The target is an aldehyde-activating protein from Alphaproteobacteria.

Target sequence: MERMATCCCGALSMATIGEPIKISACHCRSCQKRTGSAFSVAVFFDRENARPRGPSEMFTRLGDSGLPVDFHFCPSCASTLFWYPKFRPAWVGVAIGCFDDHAFVPTQAVYEHERLEWAQIQLRSN

Starting minibinder sequence: QTVYQQFLARQLRAFGVRGFTDEALRRLDAIAQGPRAFTRAATQVAMRGGLSRRAARRAVRQIEEKILMQ

Modelled complex:
Amino acid sequence: MERMATCCCGALSMATIGEPIKISACHCRSCQKRTGSAFSVAVFFDRENARPRGPSEMFTRLGDSGLPVDFHFCPSCASTLFWYPKFRPAWVGVAIGCFDDHAFVPTQAVYEHERLEWAQIQLRSN
Amino acid sequence: QTVYQQFLARQLRAFGVRGFTDEALRRLDAIAQGPRAFTRAATQVAMRGGLSRRAARRAVRQIEEKILMQ
Repeated sequence: MERMATCCCGALSMATIGEPIKISACHCRSCQKRTGSAFSVAVFFDRENARPRGPSEMFTRLGDSGLPVDFHFCPSCASTLFWYPKFRPAWVGVAIGCFDDHAFVPTQAVYEHERLEWAQIQLRSN
Repeated sequence: QTVYQQFLARQLRAFGVRGFTDEALRRLDAIAQGPRAFTRAATQVAMRGGLSRRAARRAVRQIEEKILMQ
């Protein structure tokens, strides 16, 4: 099944094939600050099943582990559409909110102790 | 100790794993980008440190997700 994720202005896109490897939420303070939101949700694909198109700029951030993640954002609208984690270099994470398809539901979440009290996520059972 | 090794130690302790050595952390660091090998090795460290196999797998999964999501 093909799906499309786009930045806010449409200039940067990601076409994906097949089902994601996993869908995860993160409540850590760094993800809150990076997104300007209550939490981040990543839809992970094998990079072979994901093709980006359009202009992006990259920024490398280090997580609590000290391992880097290469974030790609649209220079025209600032949407951080996808990222490459060094911990899983064959994977690409895609921002759940950028998909036209709204059927994705996270199956796990981490950093629950940093979760904003009101930001409760209904996870899909496995 | 690297930042990564300090992170792994903190996470393992938070899940109740005891008795792991600096050598064990260095070995995990050496496999940091190898997904199946890291999972297996970290699970063994957690089991030797007092967790059941099921609890060790759960702890390692959580640690991996924390690394992956940041």

The structures and binding outcomes described here were all computed, not measured.

## Variant 1: Q70Y

Q70Y, at the binder's C-terminus, gave a predicted loss against the starting design, which remained the reference. Q70 had rested against target C28, D64 and Y111, hydrogen bonding to Y111 and to both the side chain and backbone of D64. The tyrosine still touched C28 and D64 and reached target S30 and G63, but made none of those bonds. The broader ring probably could not compensate for the polar contacts of the amide.

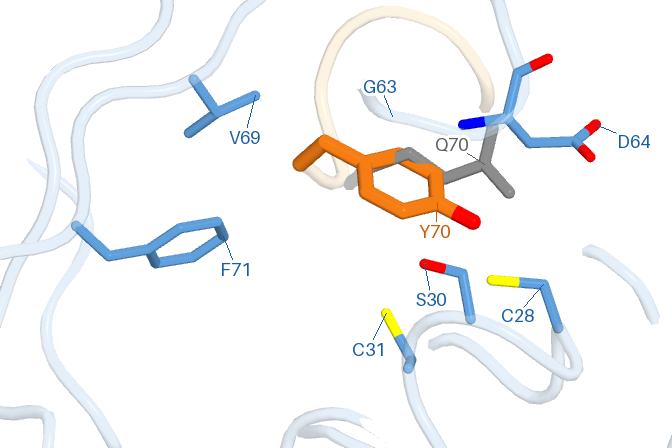
Q70Y, with the old side chain in gray, the new one in orange and target residues, including C28, S30, G63 and D64, in blue. Here and below, any dashes link polar atoms that lie close in one sampled model; the text counts only contacts that most of the models share.

## Variant 2: F7R

Predicted affinity rose with F7R in helix 1, and this variant became the reference. Like the phenylalanine, the arginine lay against target D64 and S65, but it also reached G66 and hydrogen bonded to the backbone of G63. A flexible, positively charged donor plausibly suits this stretch of exposed backbone beside an aspartate.

The binder also shifted. Its Q11 gained a hydrogen bond to target Y111, while its Y4 lost a backbone bond to target S65 and its E64 lost a salt bridge to target R88. The gain may therefore reflect the whole rearrangement.

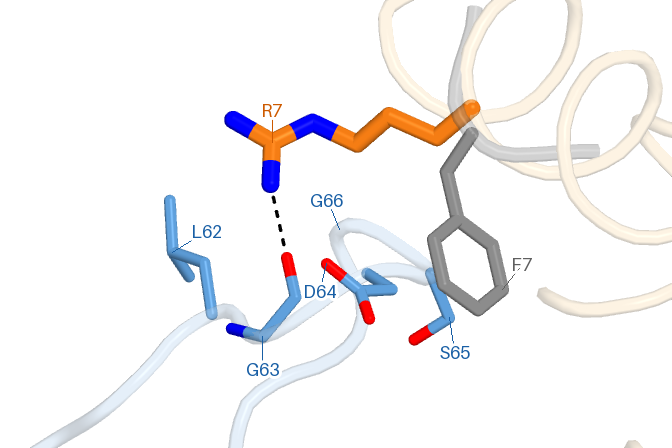
F7R beside target G63, D64, S65 and G66, with the old binder superimposed on the new pose.

## Variant 3: L68P

L68P, near the end of helix 4, came out far behind the reference in the prediction. L68 had sat among target F44, P85, F87, R88 and W91, a largely hydrophobic cluster, and made a backbone hydrogen bond to target W83. The binder moved, leaving the proline against target C26 and Y111 instead, and binder R7 lost its bond to target G63. Proline has a short reach and no backbone NH, so it probably both vacated the cluster and distorted the helix end.

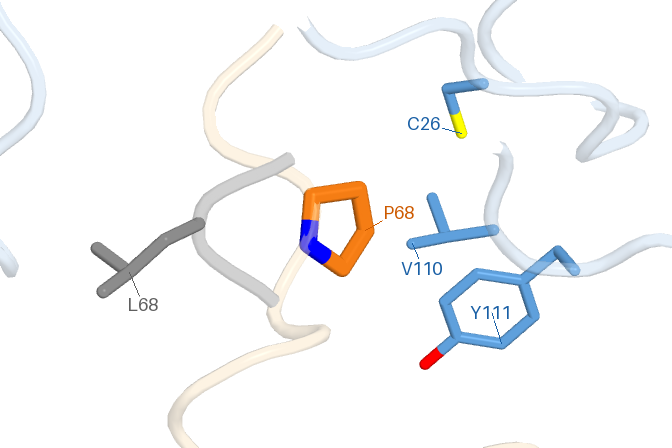
L68P with target C26, V110 and Y111, the old binder overlaid on the new pose.

## Variant 4: L68Y

Tyrosine at the same position, L68Y, also brought a large predicted loss. The binder could no longer be placed reliably, so there were no new contacts to interpret. Although the target offers aromatic partners in F44, F87 and W91, a longer, rigid side chain with a hydroxyl may not fit between them. Together with the proline result, this suggests a site that is particular about leucine's size and shape.

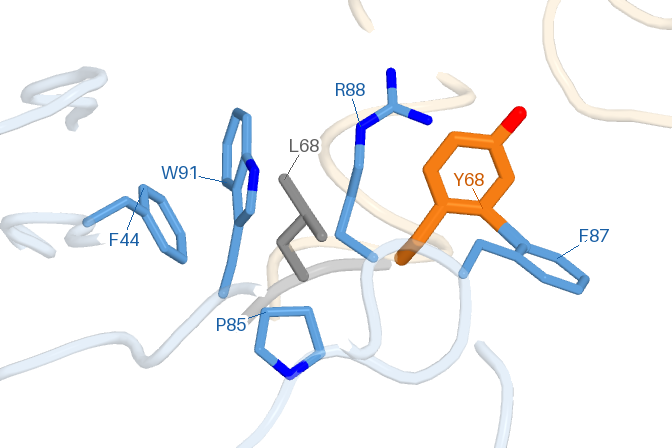
L68Y with target F44, P85, F87, R88 and W91.

## Variant 5: I63G

I63G in helix 4 made a much poorer predicted binder. I63 had only grazed target Y111, yet the glycine variant had no dependable binding pose. So slight a contact hardly explains the result. More likely, glycine destabilized the helix that carries much of the interface, or removed packing within the binder itself.

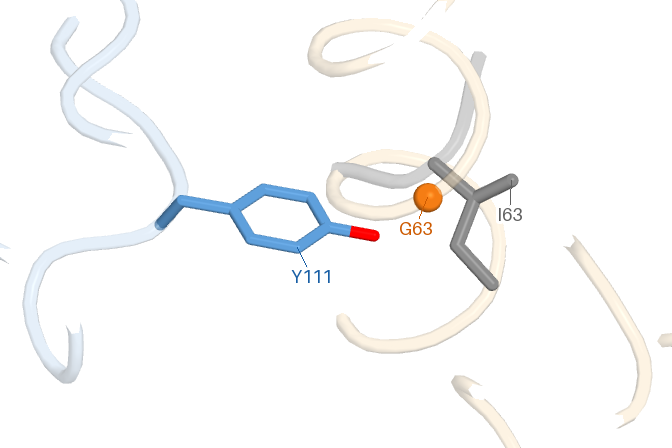
I63G near target Y111, with the variant superimposed on the reference pose.

## Variant 6: P35S

Predicted affinity fell sharply with P35S in helix 3. The proline ring had lain against target F87 and R88, and with serine the prediction settled on no convincing complex. Serine offers less nonpolar surface and frees a backbone that proline restrains, and either change could have loosened the hold on this target loop.

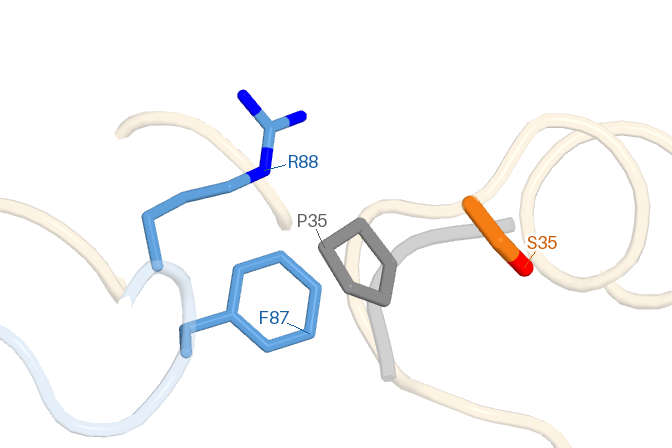
P35S beside target F87 and R88.

## Variant 7: F15H

The helix 1 mutation F15H produced a large predicted loss. F15 had contacted target Y111 and H113, whereas the placement of the histidine variant was too uncertain to read. Histidine keeps a flat ring but is smaller and more polar, which suggests that hydrophobic bulk matters here, for the interface or for the binder's own fold.

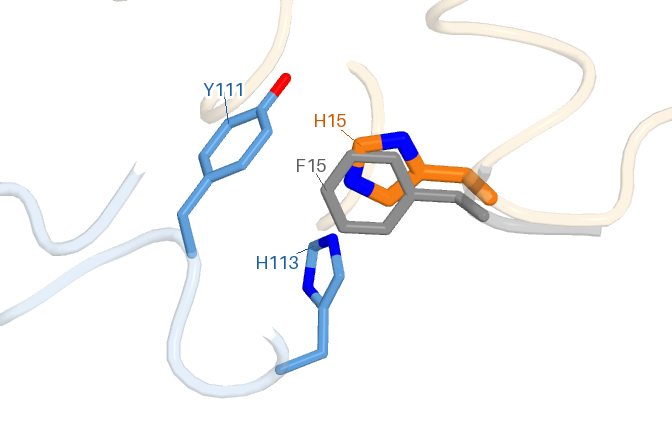
F15H with target Y111 and H113, the variant overlaid on the reference pose.

## Variant 8: I31L

With I31L in helix 2, the design came out far behind in the prediction. Leucine touched the same target residues as isoleucine, L67 and F87, so the local contacts do not account for the loss. The differences lay elsewhere: binder E65 lost its hydrogen bond to target S24, and binder L68 and M69 lost contact with target F87 and C31, respectively. Binder Q70 did gain a backbone hydrogen bond to target R61. Moving the side-chain branch may have subtly altered how helix 4 was presented.

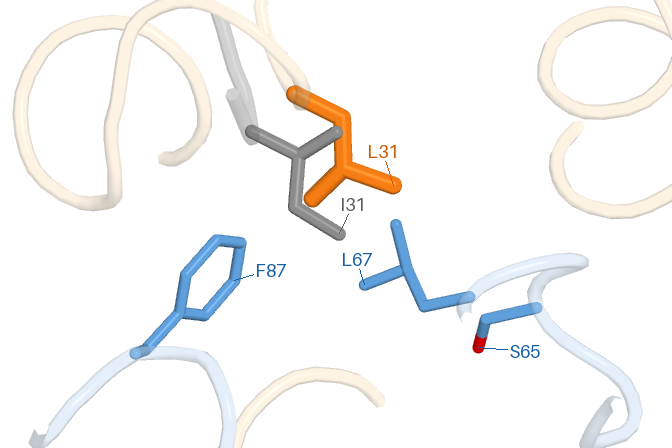
I31L with target S65, L67 and F87.

## Variant 9: V3N, F15Y, F38W and I63L

Combining V3N and F15Y in helix 1, F38W in helix 3 and I63L in helix 4 lowered predicted affinity greatly. N3 gave up the valine's faint contact with target S65 and G66. The others kept their target partners: Y15 lay against Y111 and H113, W38 met F87, and L63 just brushed Y111. Elsewhere, binder E65 again lost its hydrogen bond to target S24, along with its packing against Q108. Small changes in shape may have added up, but no single mutation can be blamed.

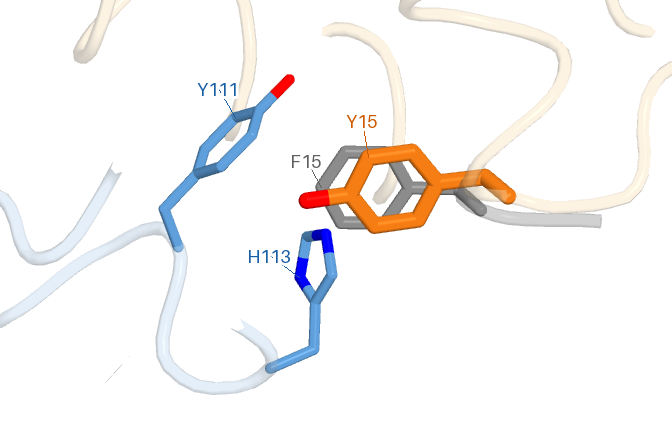
F15Y, one of the combined mutations, beside target Y111 and H113.

## Variant 10: K66R

K66R in helix 4 was a far poorer predicted binder than the reference. K66 had run alongside target C26, C28 and Y111 and formed a salt bridge with D64. Arginine preserved the charge, yet no trustworthy pose emerged. Its broad guanidinium group may be too bulky for a space that accepts the slimmer lysine.

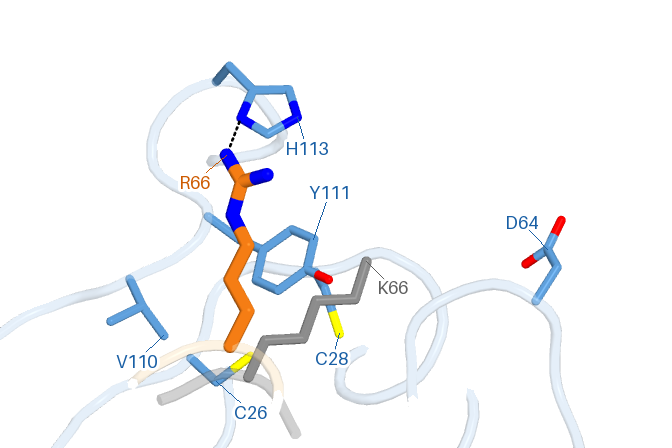
K66R among target residues including C26, C28, D64 and Y111.

## Variant 11: Y4M, P35L, F38M and E65G

A large predicted loss followed when Y4M, P35L, F38M and E65G were made together. With no reliable complex, only the former contacts offer clues. Binder Y4 had touched target G66 and L67, and binder P35 and F38 had both met target F87. Binder E65 had formed a salt bridge with target K22 and hydrogen bonds with S24 and Q108. Glycine cannot supply that side-chain network and tends to weaken helices, making it a plausible contributor, though its effect was not isolated.

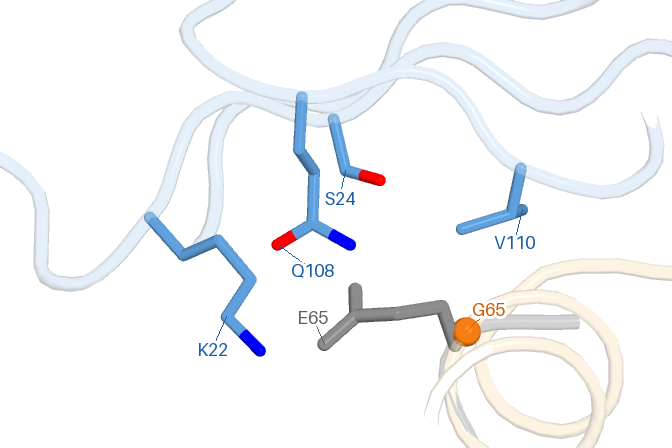
E65G with target K22, S24, Q108 and V110.

## Variant 12: Y4F, I31M, K66L and I67Y

The set of Y4F, I31M, K66L and I67Y came out far behind in the prediction. This variant also lacked a well-defined pose. Leucine at binder position 66 could not keep the salt bridge to target D64, and tyrosine may have crowded the place I67 had held against target S65 and F87. Binder positions 4 and 31, which had both touched target L67, changed too, so the cause remains unresolved.

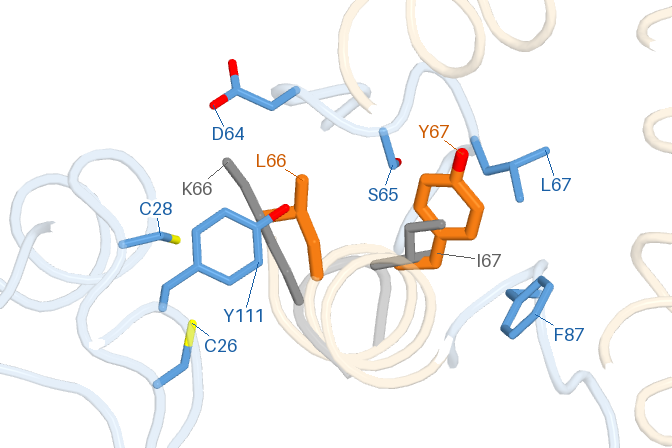
K66L and I67Y with target residues including D64, S65, F87 and Y111.

## Variant 13: A32K

A32K, in the loop after helix 2, gave a predicted gain and joined F7R in the new reference. Neither alanine nor lysine made a persistent target contact, so no direct interaction explains it. Elsewhere, binder Y4 exchanged target L67 for L62 and S65, and binder Q11 settled against target Y111, while binder R7 and K66 each lost some packing. Lysine may have changed the loop's conformation or the local electrostatics.

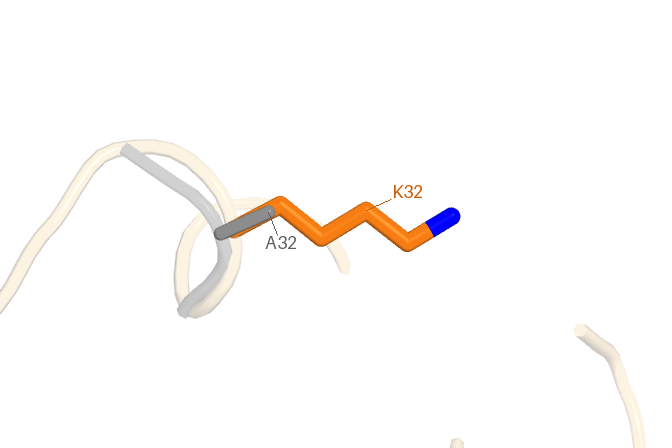
A32K, with no target residue near enough to be drawn.

## Variant 14: Y4F, R7F, R61S and E65D

Predicted affinity rose with Y4F and R7F in helix 1 plus R61S and E65D in helix 4. All four were carried forward, returning position 7 to its original phenylalanine.

Binder R61 had scarcely reached target Q108, whereas S61 made both side-chain and backbone hydrogen bonds with it. Binder D65 kept the glutamate's salt bridge to target K22 and its bonds to S24 and Q108. The shorter side chains may have let helix 4 sit more snugly against these target strands.

In the shifted pose, binder F4 made a backbone-to-backbone hydrogen bond with target S65 and touched L67, while binder F7 lay against target D64 and S65 without arginine's bond to G63. Binder K32 now reached target L67 and made a backbone hydrogen bond to R88, although binder Q11 lost its hold on target Y111. The gain belongs to the combination and does not show that phenylalanine alone beats arginine at position 7.

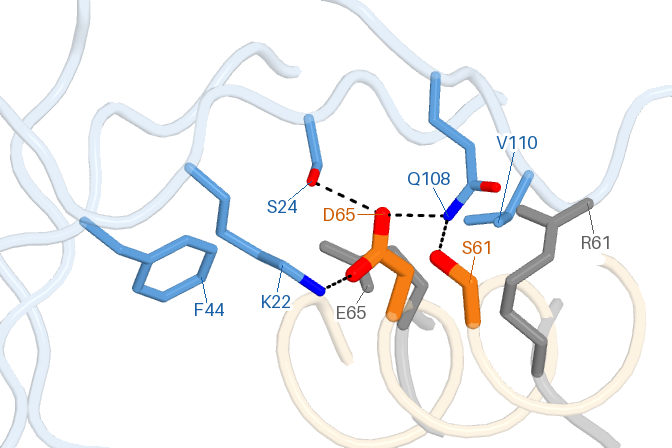
E65D and R61S with target K22, S24, F44, Q108 and V110.

## Variant 15: F7D

F7D in helix 1 made a poorer predicted binder than the new reference and was not kept. The aspartate still touched target D64 and S65, but placed a negative charge close to that of D64. Binder S61 and Q62 also each lost a hydrogen bond to target Q108, although new bonds formed to target Y111 and A109. Charge repulsion is a likely cause, consistent with both neutral phenylalanine and positive arginine being accommodated here.

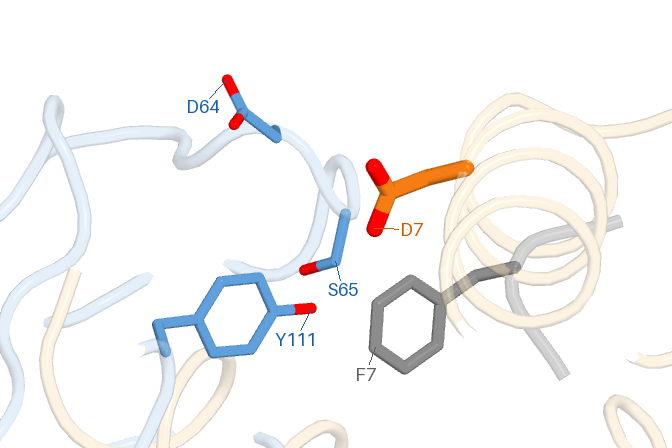
F7D with target D64, S65 and Y111.

## Variant 16: Q33S

Q33S, in the loop before helix 3, left predicted affinity essentially unchanged, and the reference was retained. Q33 had hydrogen bonded to the backbone of target K86, whereas the shorter serine only skimmed target R88. Meanwhile, binder E64 regained its salt bridge with R88. The two changes may have cancelled, or the glutamine's bond may have contributed little.

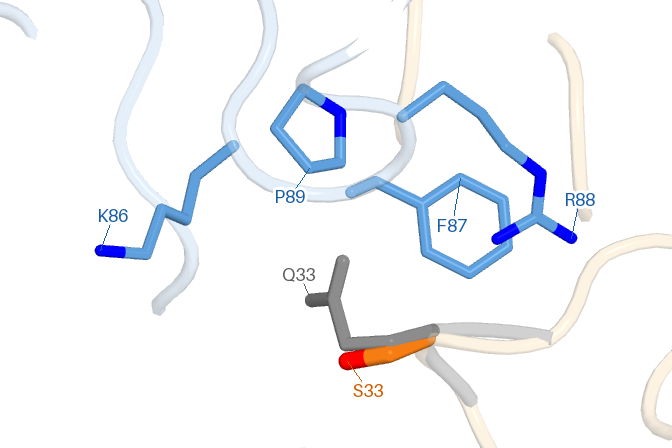
Q33S beside target K86, F87, R88 and P89.

## The resulting design

The best design overall was variant 14, which differed from the start by Y4F, A32K, R61S and E65D. It came out far ahead of the starting design in the prediction, with a confidently modelled interface.

Final sequence: QTVFQQFLARQLRAFGVRGFTDEALRRLDAIKQGPRAFTRAATQVAMRGGLSRRAARRAVSQIEDKILMQ

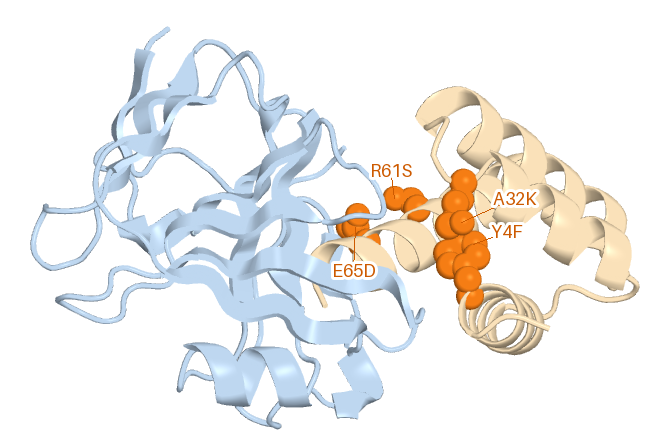
The final complex, with the target in pale blue, the binder in pale orange and side chains that differ from the start as orange spheres.

## What the target wants from a binder

The predictions favor an interface built around helix 4 and the C-terminus. Its hydrophobic center is binder L68, among target F44, P85, F87 and W91, together with M69, which was never varied, on the neighboring strands. Around it they favor an acidic residue at binder position 65 for target K22, S24 and Q108, lysine at 66, and glutamine at 70 to hydrogen bond with target D64 and Y111. Serine at 61 and aspartate at 65 were favored as part of a combination.

On the flanks, the predictions favor binder P35, F38 and I67 against the target's F87–R88 loop, an aromatic residue at binder position 4, and phenylalanine or arginine at 7, depending on context. Lysine was preferred to alanine at 32, while 33 accepted either glutamine or serine.

They argue against a negative charge at binder position 7, proline or tyrosine at 68, glycine at 63, serine at 35 and histidine at 15. Even I31L and K66R brought large predicted losses, so matching this target appears to depend on side-chain shape as well as on charge and hydrophobicity.